Mutating a nanobody against the ATP-cone domain of NrdR

The target is the ATP-cone domain of the transcriptional repressor NrdR from Geobacter sulfurreducens.

Target sequence: PLVLKKDGRREPFDRLKLIAGIQKACEKRQVSRETIERLVDRLEARLPELGEKEVPSTTIGEWVMTELHDIDEVAYVRFASVYRSFKDVNE

Starting nanobody, numbered sequentially rather than by an antibody scheme: QVQLQESGGGLVQAGGSLRLSCAASGSISSIFFVTWYRQAPGKQREWVATMFEGLPPEYASSVEGRFTLSRDNAKNTVYLQMNSLKPEDTAVYYCNLPQKMEEYWGQGTQVTVSS

In silico complex, binder last:
């Protein structure tokens, strides 16, 4: 599905961009790349289940934040800080 | 699963205050990311405020300075303190909690501000 950005633009979902953003939030944390990839796998699998042709980028960011919170609280805070500042960046 | 219940709405005169509660129950780990929305009749749902654990909350410009988020983790409850209320704040207020790639919503609580 397409990702609806806050400014109204639509982009295809970019798995690699999302992984890179999560990896940055997990820098120097004990969170494996496999854990990050599994998080993104679950998110990617969830998107078509919504039945929407478009998914807001804020929804994706919220899901990442809530998953990271369960994995590593510091990574959550780092990701949430970027999410709040950019809101429409690569998450 | 997770159940959310809003409460604290009512009828109040302009300039008055109300405190809304969003209580979470069920299979919930914690309330660390909660958003309040509101919807007036015939209008689209409008974002009001978002609570982030570990970071300052964010508010819509229309309510900033008048509304304040807080929480009680022991009760899994988030509060929205609404001061200096205006007739345009009249709406049904909903809280939303994303968890495990689902979104949970309450039934809403009516806030009516008379002039």
């Amino acid at each position: 599905p397409l990702v609806l950005k806050k400014d109204g633009r639509r982009e295809p979902f970019d798995r690699l961009k999302l992984i890179a953003g999560i990896q940055k939030a997990c820098e120097k944390r004990q969170v494996s790349r496999e854990t990050i990839e599994r998080l993104v796998d679950r998110l990617e699998a969830r998107l078509p289940e919504l039945g929407e042709k478009e998914v807001p980028s804020t929804t994706i960011g919220e899901w990442v934040m809530t998953e990271l919170h369960d994995i590593d609280e510091v990574a959550y805070v780092r990701f949430a800080s970027v999410y709040r500042s950019f809101k429409d960046v690569n998450e | 699963q997770v159940q959310l219940q809003e409460s604290g709405g009512g009828l109040v005169q302009a300039g008055g205050s109300l405190r809304l509660s969003c209580a979470a129950s069920g299979s919930i780990s914690s309330i660390f990311f909660v958003t309040w929305y509101r919807q007036a009749p015939g209008k689209q749902r409008e974002w009001v405020a978002t609570m982030f654990e570990g970071l300052p909350p964010e508010y819509a410009s229309s309510v900033e300075g008048r509304f304040t988020l807080s929480r009680d983790n022991a009760k899994n409850t988030v509060y929205l303190q609404m001061n200096s209320l205006k007739p345009e704040d009249t709406a049904v207020y909903y809280c939303n909690l994303p968890q495990k790639m689902e979104e949970y919503w309450g039934q809403g609580t009516q806030v009516t501000v008379s002039s």

All the structures here are computed, so every effect on binding is a prediction, not a measurement.

Design 1. With the starting nanobody as our reference, we make M101S in CDR3, and predicted binding is much weaker. The methionine lies against target R42, L43, R46, W63 and E67, and a backbone hydrogen bond ties it to R46. With serine, the binder cannot be placed reliably. A small polar side chain probably leaves the greasy surface around target L43 and W63 uncovered.

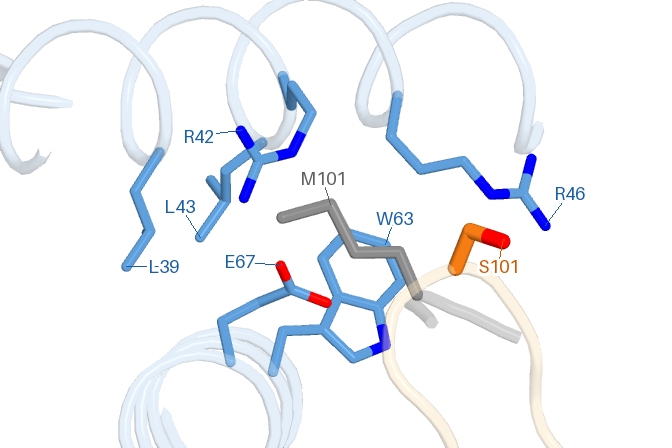
M101S laid onto the reference pose, with the old side chain in gray, the new one in orange and target residues, including L43, R46 and W63, in blue. In every panel, a dashed line is a polar contact in that particular model; the text counts only contacts that most of the models share.

Design 2. At the same position, M101W is disfavored by the calculation, though less severely than serine. The complex is too uncertain to show what replaces methionine's contacts around target L43 and W63. Tryptophan has plenty of hydrophobic surface, so we can infer that size and shape matter here too. We keep methionine.

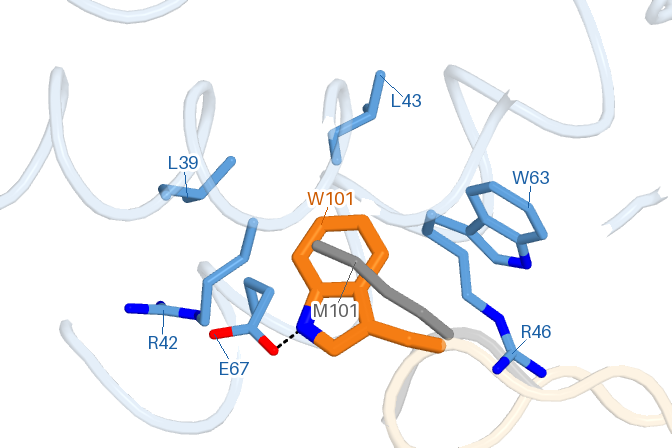
M101W among target L39, R42, L43, R46, W63 and E67.

Design 3. In CDR1, F32L leaves predicted binding about the same. Leucine preserves phenylalanine's contacts with target T66 and H69 but no longer reaches Y76. Binder E53 loses its hydrogen bond to H69 and binder P98 comes away from T66, while binder E103 picks up target T59. The ring seems dispensable, but the reference stays as it is.

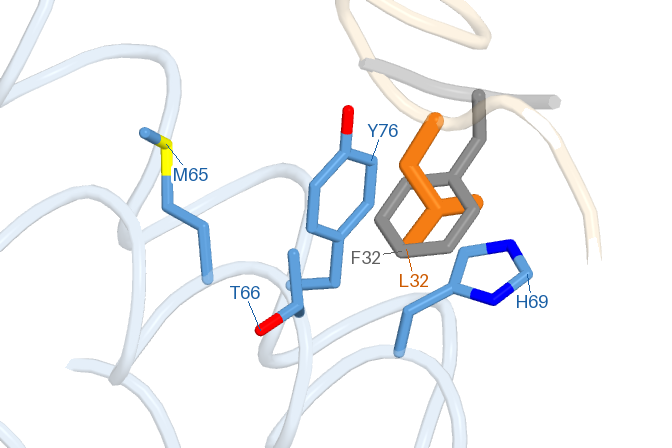
F32L beside target M65, T66, H69 and Y76.

Design 4. Back in CDR3 we try P98A, and the modelled interaction gets much weaker. Proline rests on target E62 and T66, whereas alanine gives no dependable binding geometry. Because a proline ring also restricts the backbone, the mutation may cost the loop its shape as well as some contact surface.

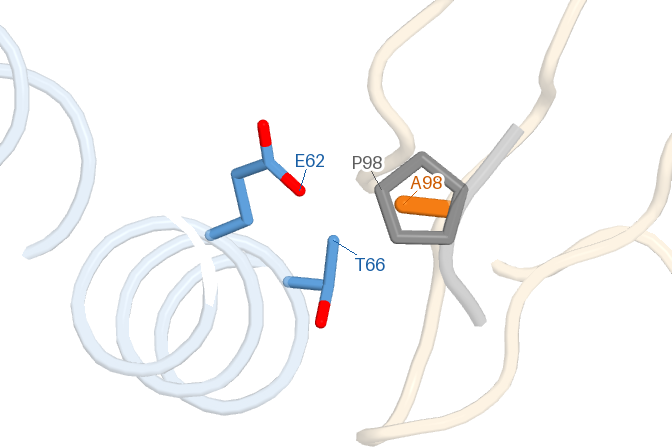
P98A laid onto the reference pose, with target E62 and T66.

Design 5. With E53D in CDR2, predicted binding is stronger. Aspartate retains the hydrogen bond to target H69 and the backbone hydrogen bond to target Y76, and now also nestles against Y76. Target T66 trades binder P98 for binder F33, and binder M101 loses its packing against target R46. The shorter acid may make the same bonds with a closer fit and less flexibility. This becomes the reference.

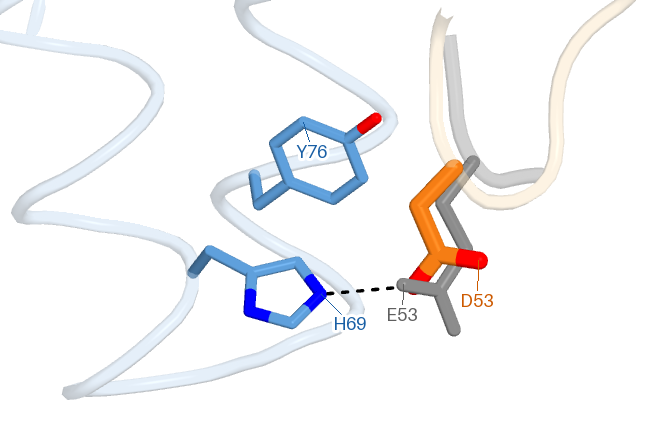
E53D with target H69 and Y76.

Design 6. F33L, in CDR1, makes little difference to predicted binding. In the reference, phenylalanine touches target M65, T66 and Y76. Leucine holds on to M65 and T66 and exchanges Y76 for target E62, while binder P98 regains T66. Either hydrophobic side chain apparently covers this helical surface adequately, and we stay with phenylalanine.

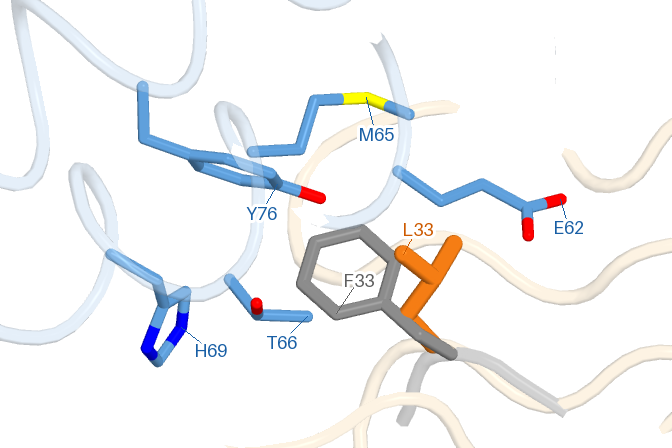
F33L near target E62, M65, T66, H69 and Y76.

Design 7. The combination F32K/F33L/M101L/E102R is strongly disfavored by the calculation. The binder shifts on the target. Its L101 loses the methionine's contacts with target R42 and E67 and the backbone bond to R46, moving toward target L50 and T59. Binder R102 gives up the glutamate's salt bridge to R46. In CDR1, L33 keeps only target M65, and K32 hydrogen-bonds to target H69 while binder D53 loses its bond there. We cannot blame any one mutation, and none is kept.

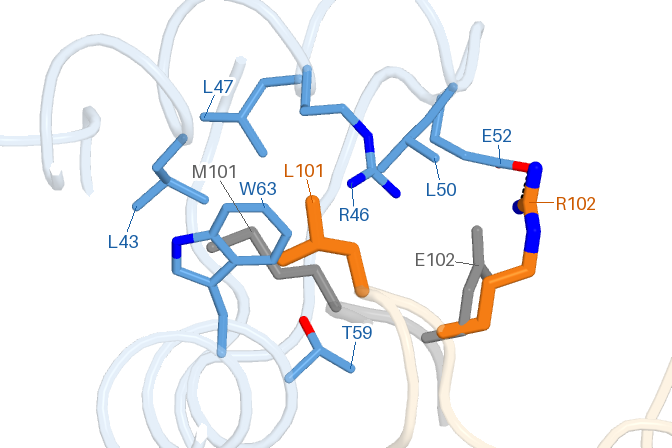
M101L/E102R with the old binder laid onto the new pose, near target L43, R46, L50, T59 and W63.

Design 8. For F52W/L55S/E58K/M101I, predicted binding is far weaker. In the reference, binder F52 touches target M65 and R84, binder L55 touches target A80 and R84, and binder E58 forms a salt bridge with R84. The variant has no trustworthy placement to compare. Lysine could repel R84, and the branched isoleucine could fit poorly by target W63, but these effects are not separated from the other changes.

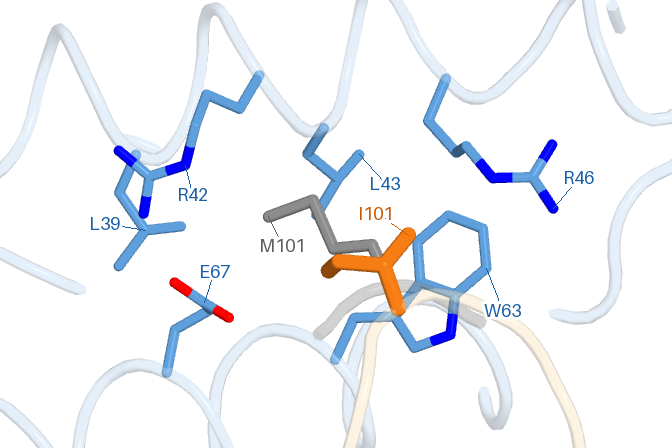
M101I laid onto the reference pose, among target L39, R42, L43, R46, W63 and E67.

Design 9. When we make K100Y in CDR3, the modelled interaction gets much weaker. The lysine only grazes target E67, and with tyrosine the position of the binder becomes uncertain. So slight a contact does not explain so large a loss. Lysine stays.

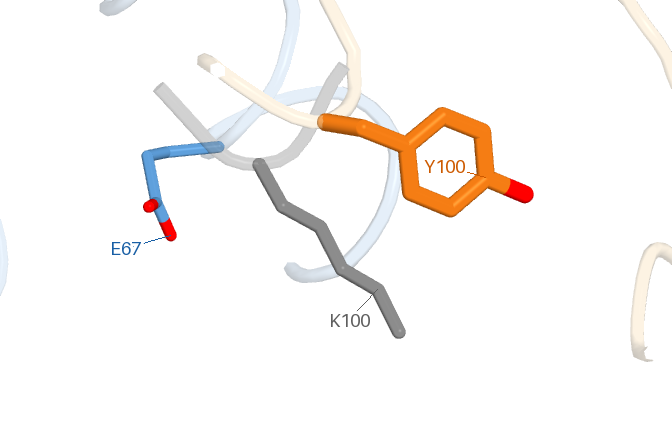
K100Y with target E67.

Design 10. F33V/L55E/E58L/E102L changes all three loops, and the calculation strongly disfavors it. The mutations remove the acids that pair with target R84 and R46, shrink the side chain against target M65, and put a charge where leucine met target A80. Any of these could contribute, and no reliable complex emerges to tell them apart.

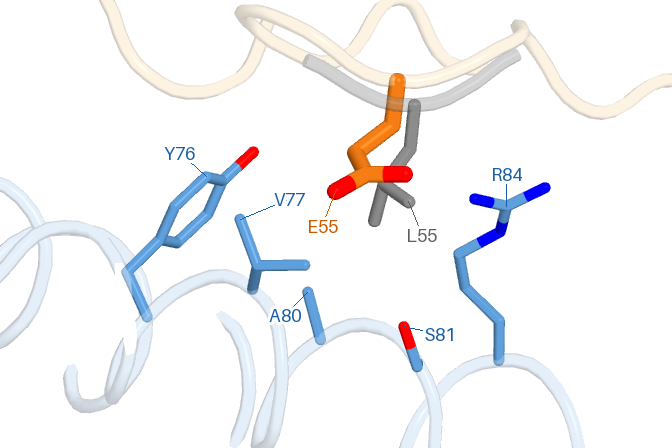
L55E laid onto the reference pose, near target Y76, V77, A80, S81 and R84.

Design 11. Next is E103Q in CDR3, and the modelled interaction gets stronger. The glutamate hydrogen-bonds to target W63 but sits close to another negative charge, target E62. Glutamine is neutral and similar in size, and it hydrogen-bonds to E62 instead. Turning a repulsion into a bond is the likely benefit. Binder M101 also regains its packing against target R46, and binder E102 adds a backbone hydrogen bond to W63. The reference now carries E53D/E103Q.

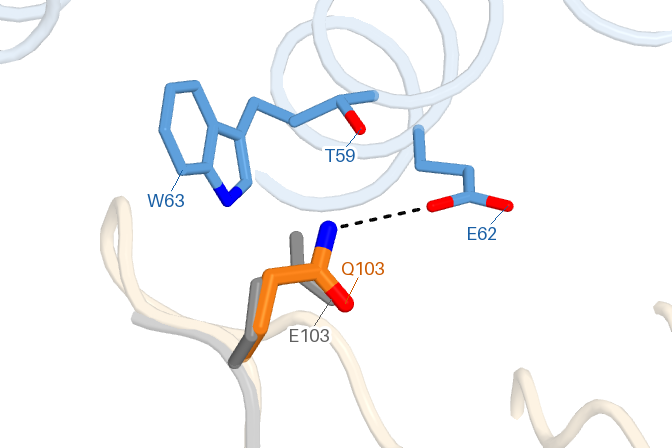
E103Q beside target T59, E62 and W63.

Design 12. On its own, F32K leaves predicted binding essentially unchanged. Lysine stays against target H69 but drops T66. Binder F33 moves from target E62 toward H69 and Y76, and binder D53 leans on H69 rather than Y76. These neighbors may compensate, which would help position 32 accept quite different side chains. We do not carry the mutation forward.

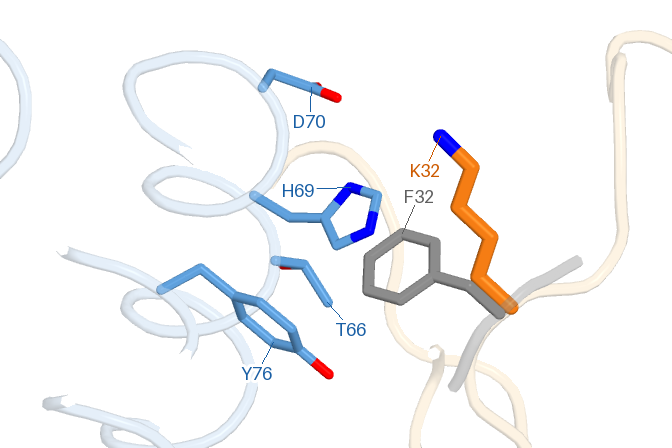
F32K near target T66, H69, D70 and Y76.

Design 13. M101L alone is neither favored nor disfavored by the calculation. Leucine loses target L43 but keeps R42, R46, W63 and E67, along with the backbone bond to R46. Set beside serine and tryptophan, this suggests a site suited to a medium-sized hydrophobic side chain. The reference retains methionine.

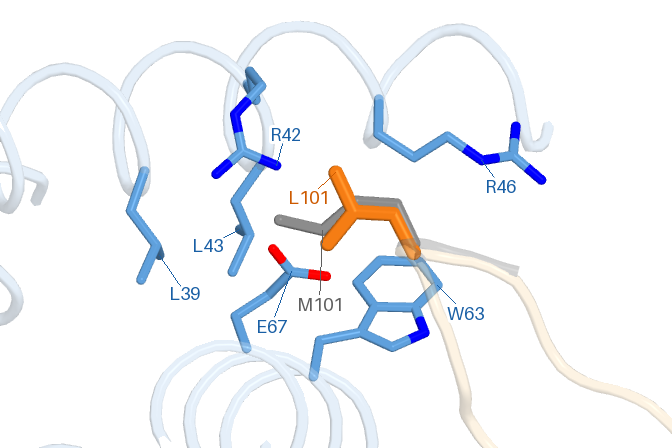
M101L surrounded by target L39, R42, L43, R46, W63 and E67.

Design 14. With F52Y/E58D/Q99H/E102R, predicted binding is stronger. Binder Y52 keeps phenylalanine's contacts with target M65, Y83 and R84, and binder F33 now reaches Y83. Binder D58 holds the salt bridge to R84 but loses the one to target K87. In CDR3, Q99 merely brushed target T66, and H99 has no lasting contact. Binder R102 replaces a salt bridge to target R46 with packing against it, despite their like charges, while binder M101 loses that packing. These contacts do not readily explain the gain, so the credit belongs to the whole set, which enters the reference.

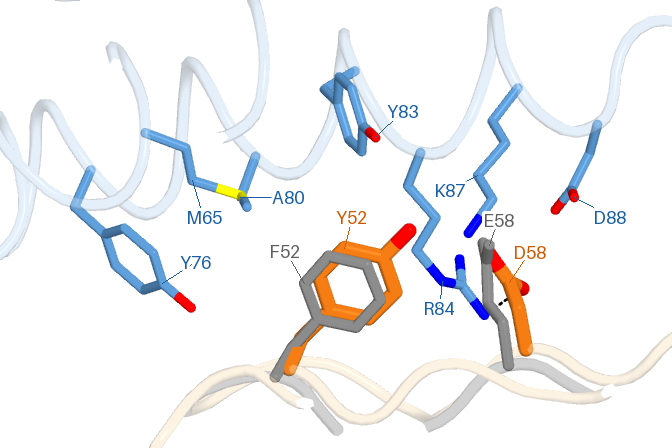
F52Y/E58D with target residues including M65, Y83, R84 and K87.

Design 15. We return to P98A on this new background, and predicted binding is far weaker. Alanine still touches target E62 but loses T66. Binder F32 also leaves T66, and binder F33 slides from target E62 and Y83 to T66 and Y76. The same outcome on two backgrounds suggests that proline helps organize this part of the interface, and it stays.

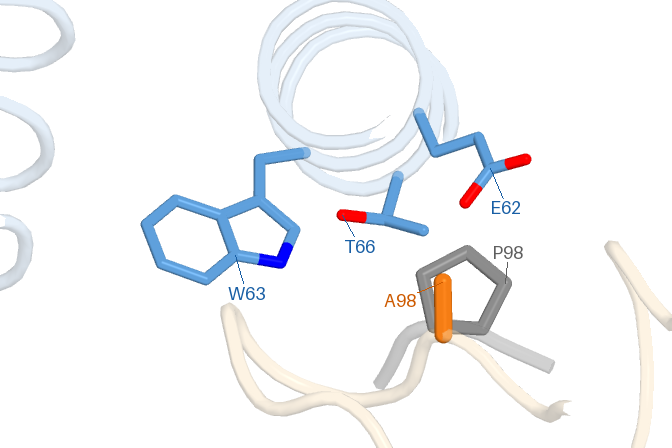
P98A beside target E62, W63 and T66.

Design 16. After R102W in CDR3, the modelled interaction is about as strong as before. Tryptophan lies against target R46 without the like charge and adds a backbone hydrogen bond to target W63. Among other changes, binder K100 gains a salt bridge to target D70, while binder D58 loses its packing against target R84. Attractive new contacts need not add up to a predicted gain, and the reference is unchanged.

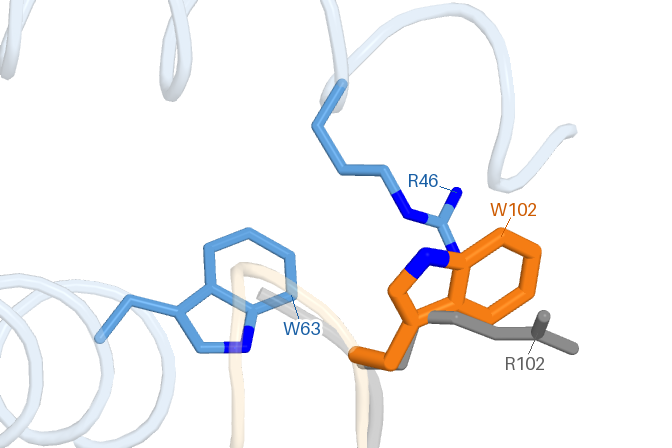
R102W with target R46 and W63.

The best overall is design 14, which carries F52Y/E53D/E58D/Q99H/E102R/E103Q. Its predicted binding is much stronger than that of the starting nanobody, and its interface is modelled with confidence.

Final sequence: QVQLQESGGGLVQAGGSLRLSCAASGSISSIFFVTWYRQAPGKQREWVATMYDGLPPDYASSVEGRFTLSRDNAKNTVYLQMNSLKPEDTAVYYCNLPHKMRQYWGQGTQVTVSS

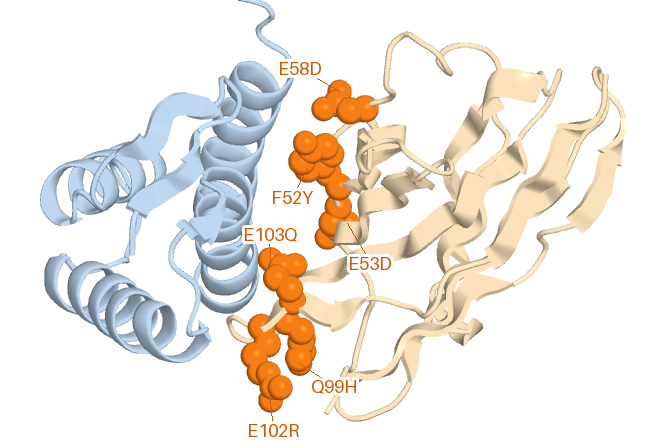
The whole final complex, with the target in pale blue, the binder in pale orange and the side chains that differ from the start as orange spheres.

So what does this target want from a binder? In CDR3, the predictions favor proline at 98, against target E62 and T66, and methionine or leucine at 101, in the site formed by target R42, R46, W63 and E67. At binder position 103, they prefer a neutral amide that can hydrogen-bond to target E62.

In CDR2, they favor a short acid at 53, bonded to target H69 and Y76. The best design also keeps an aromatic ring at 52 against target M65 and Y83, leucine at 55 on target A80, and proline at 56 and an acid at 58 engaging target R84, although none of these is tested alone. There is more freedom elsewhere in the binder: as single mutations, leucine or lysine at 32, leucine at 33 and tryptophan at 102 all leave predicted binding about level.

The calculations argue against a tiny polar or very bulky side chain at binder position 101, alanine at 98, tyrosine at 100, and an acid at 103. They also call for care with combinations. Every mutation in design 7 is tolerated in some other setting, yet in that design the binder shifts and predicted binding is much weaker.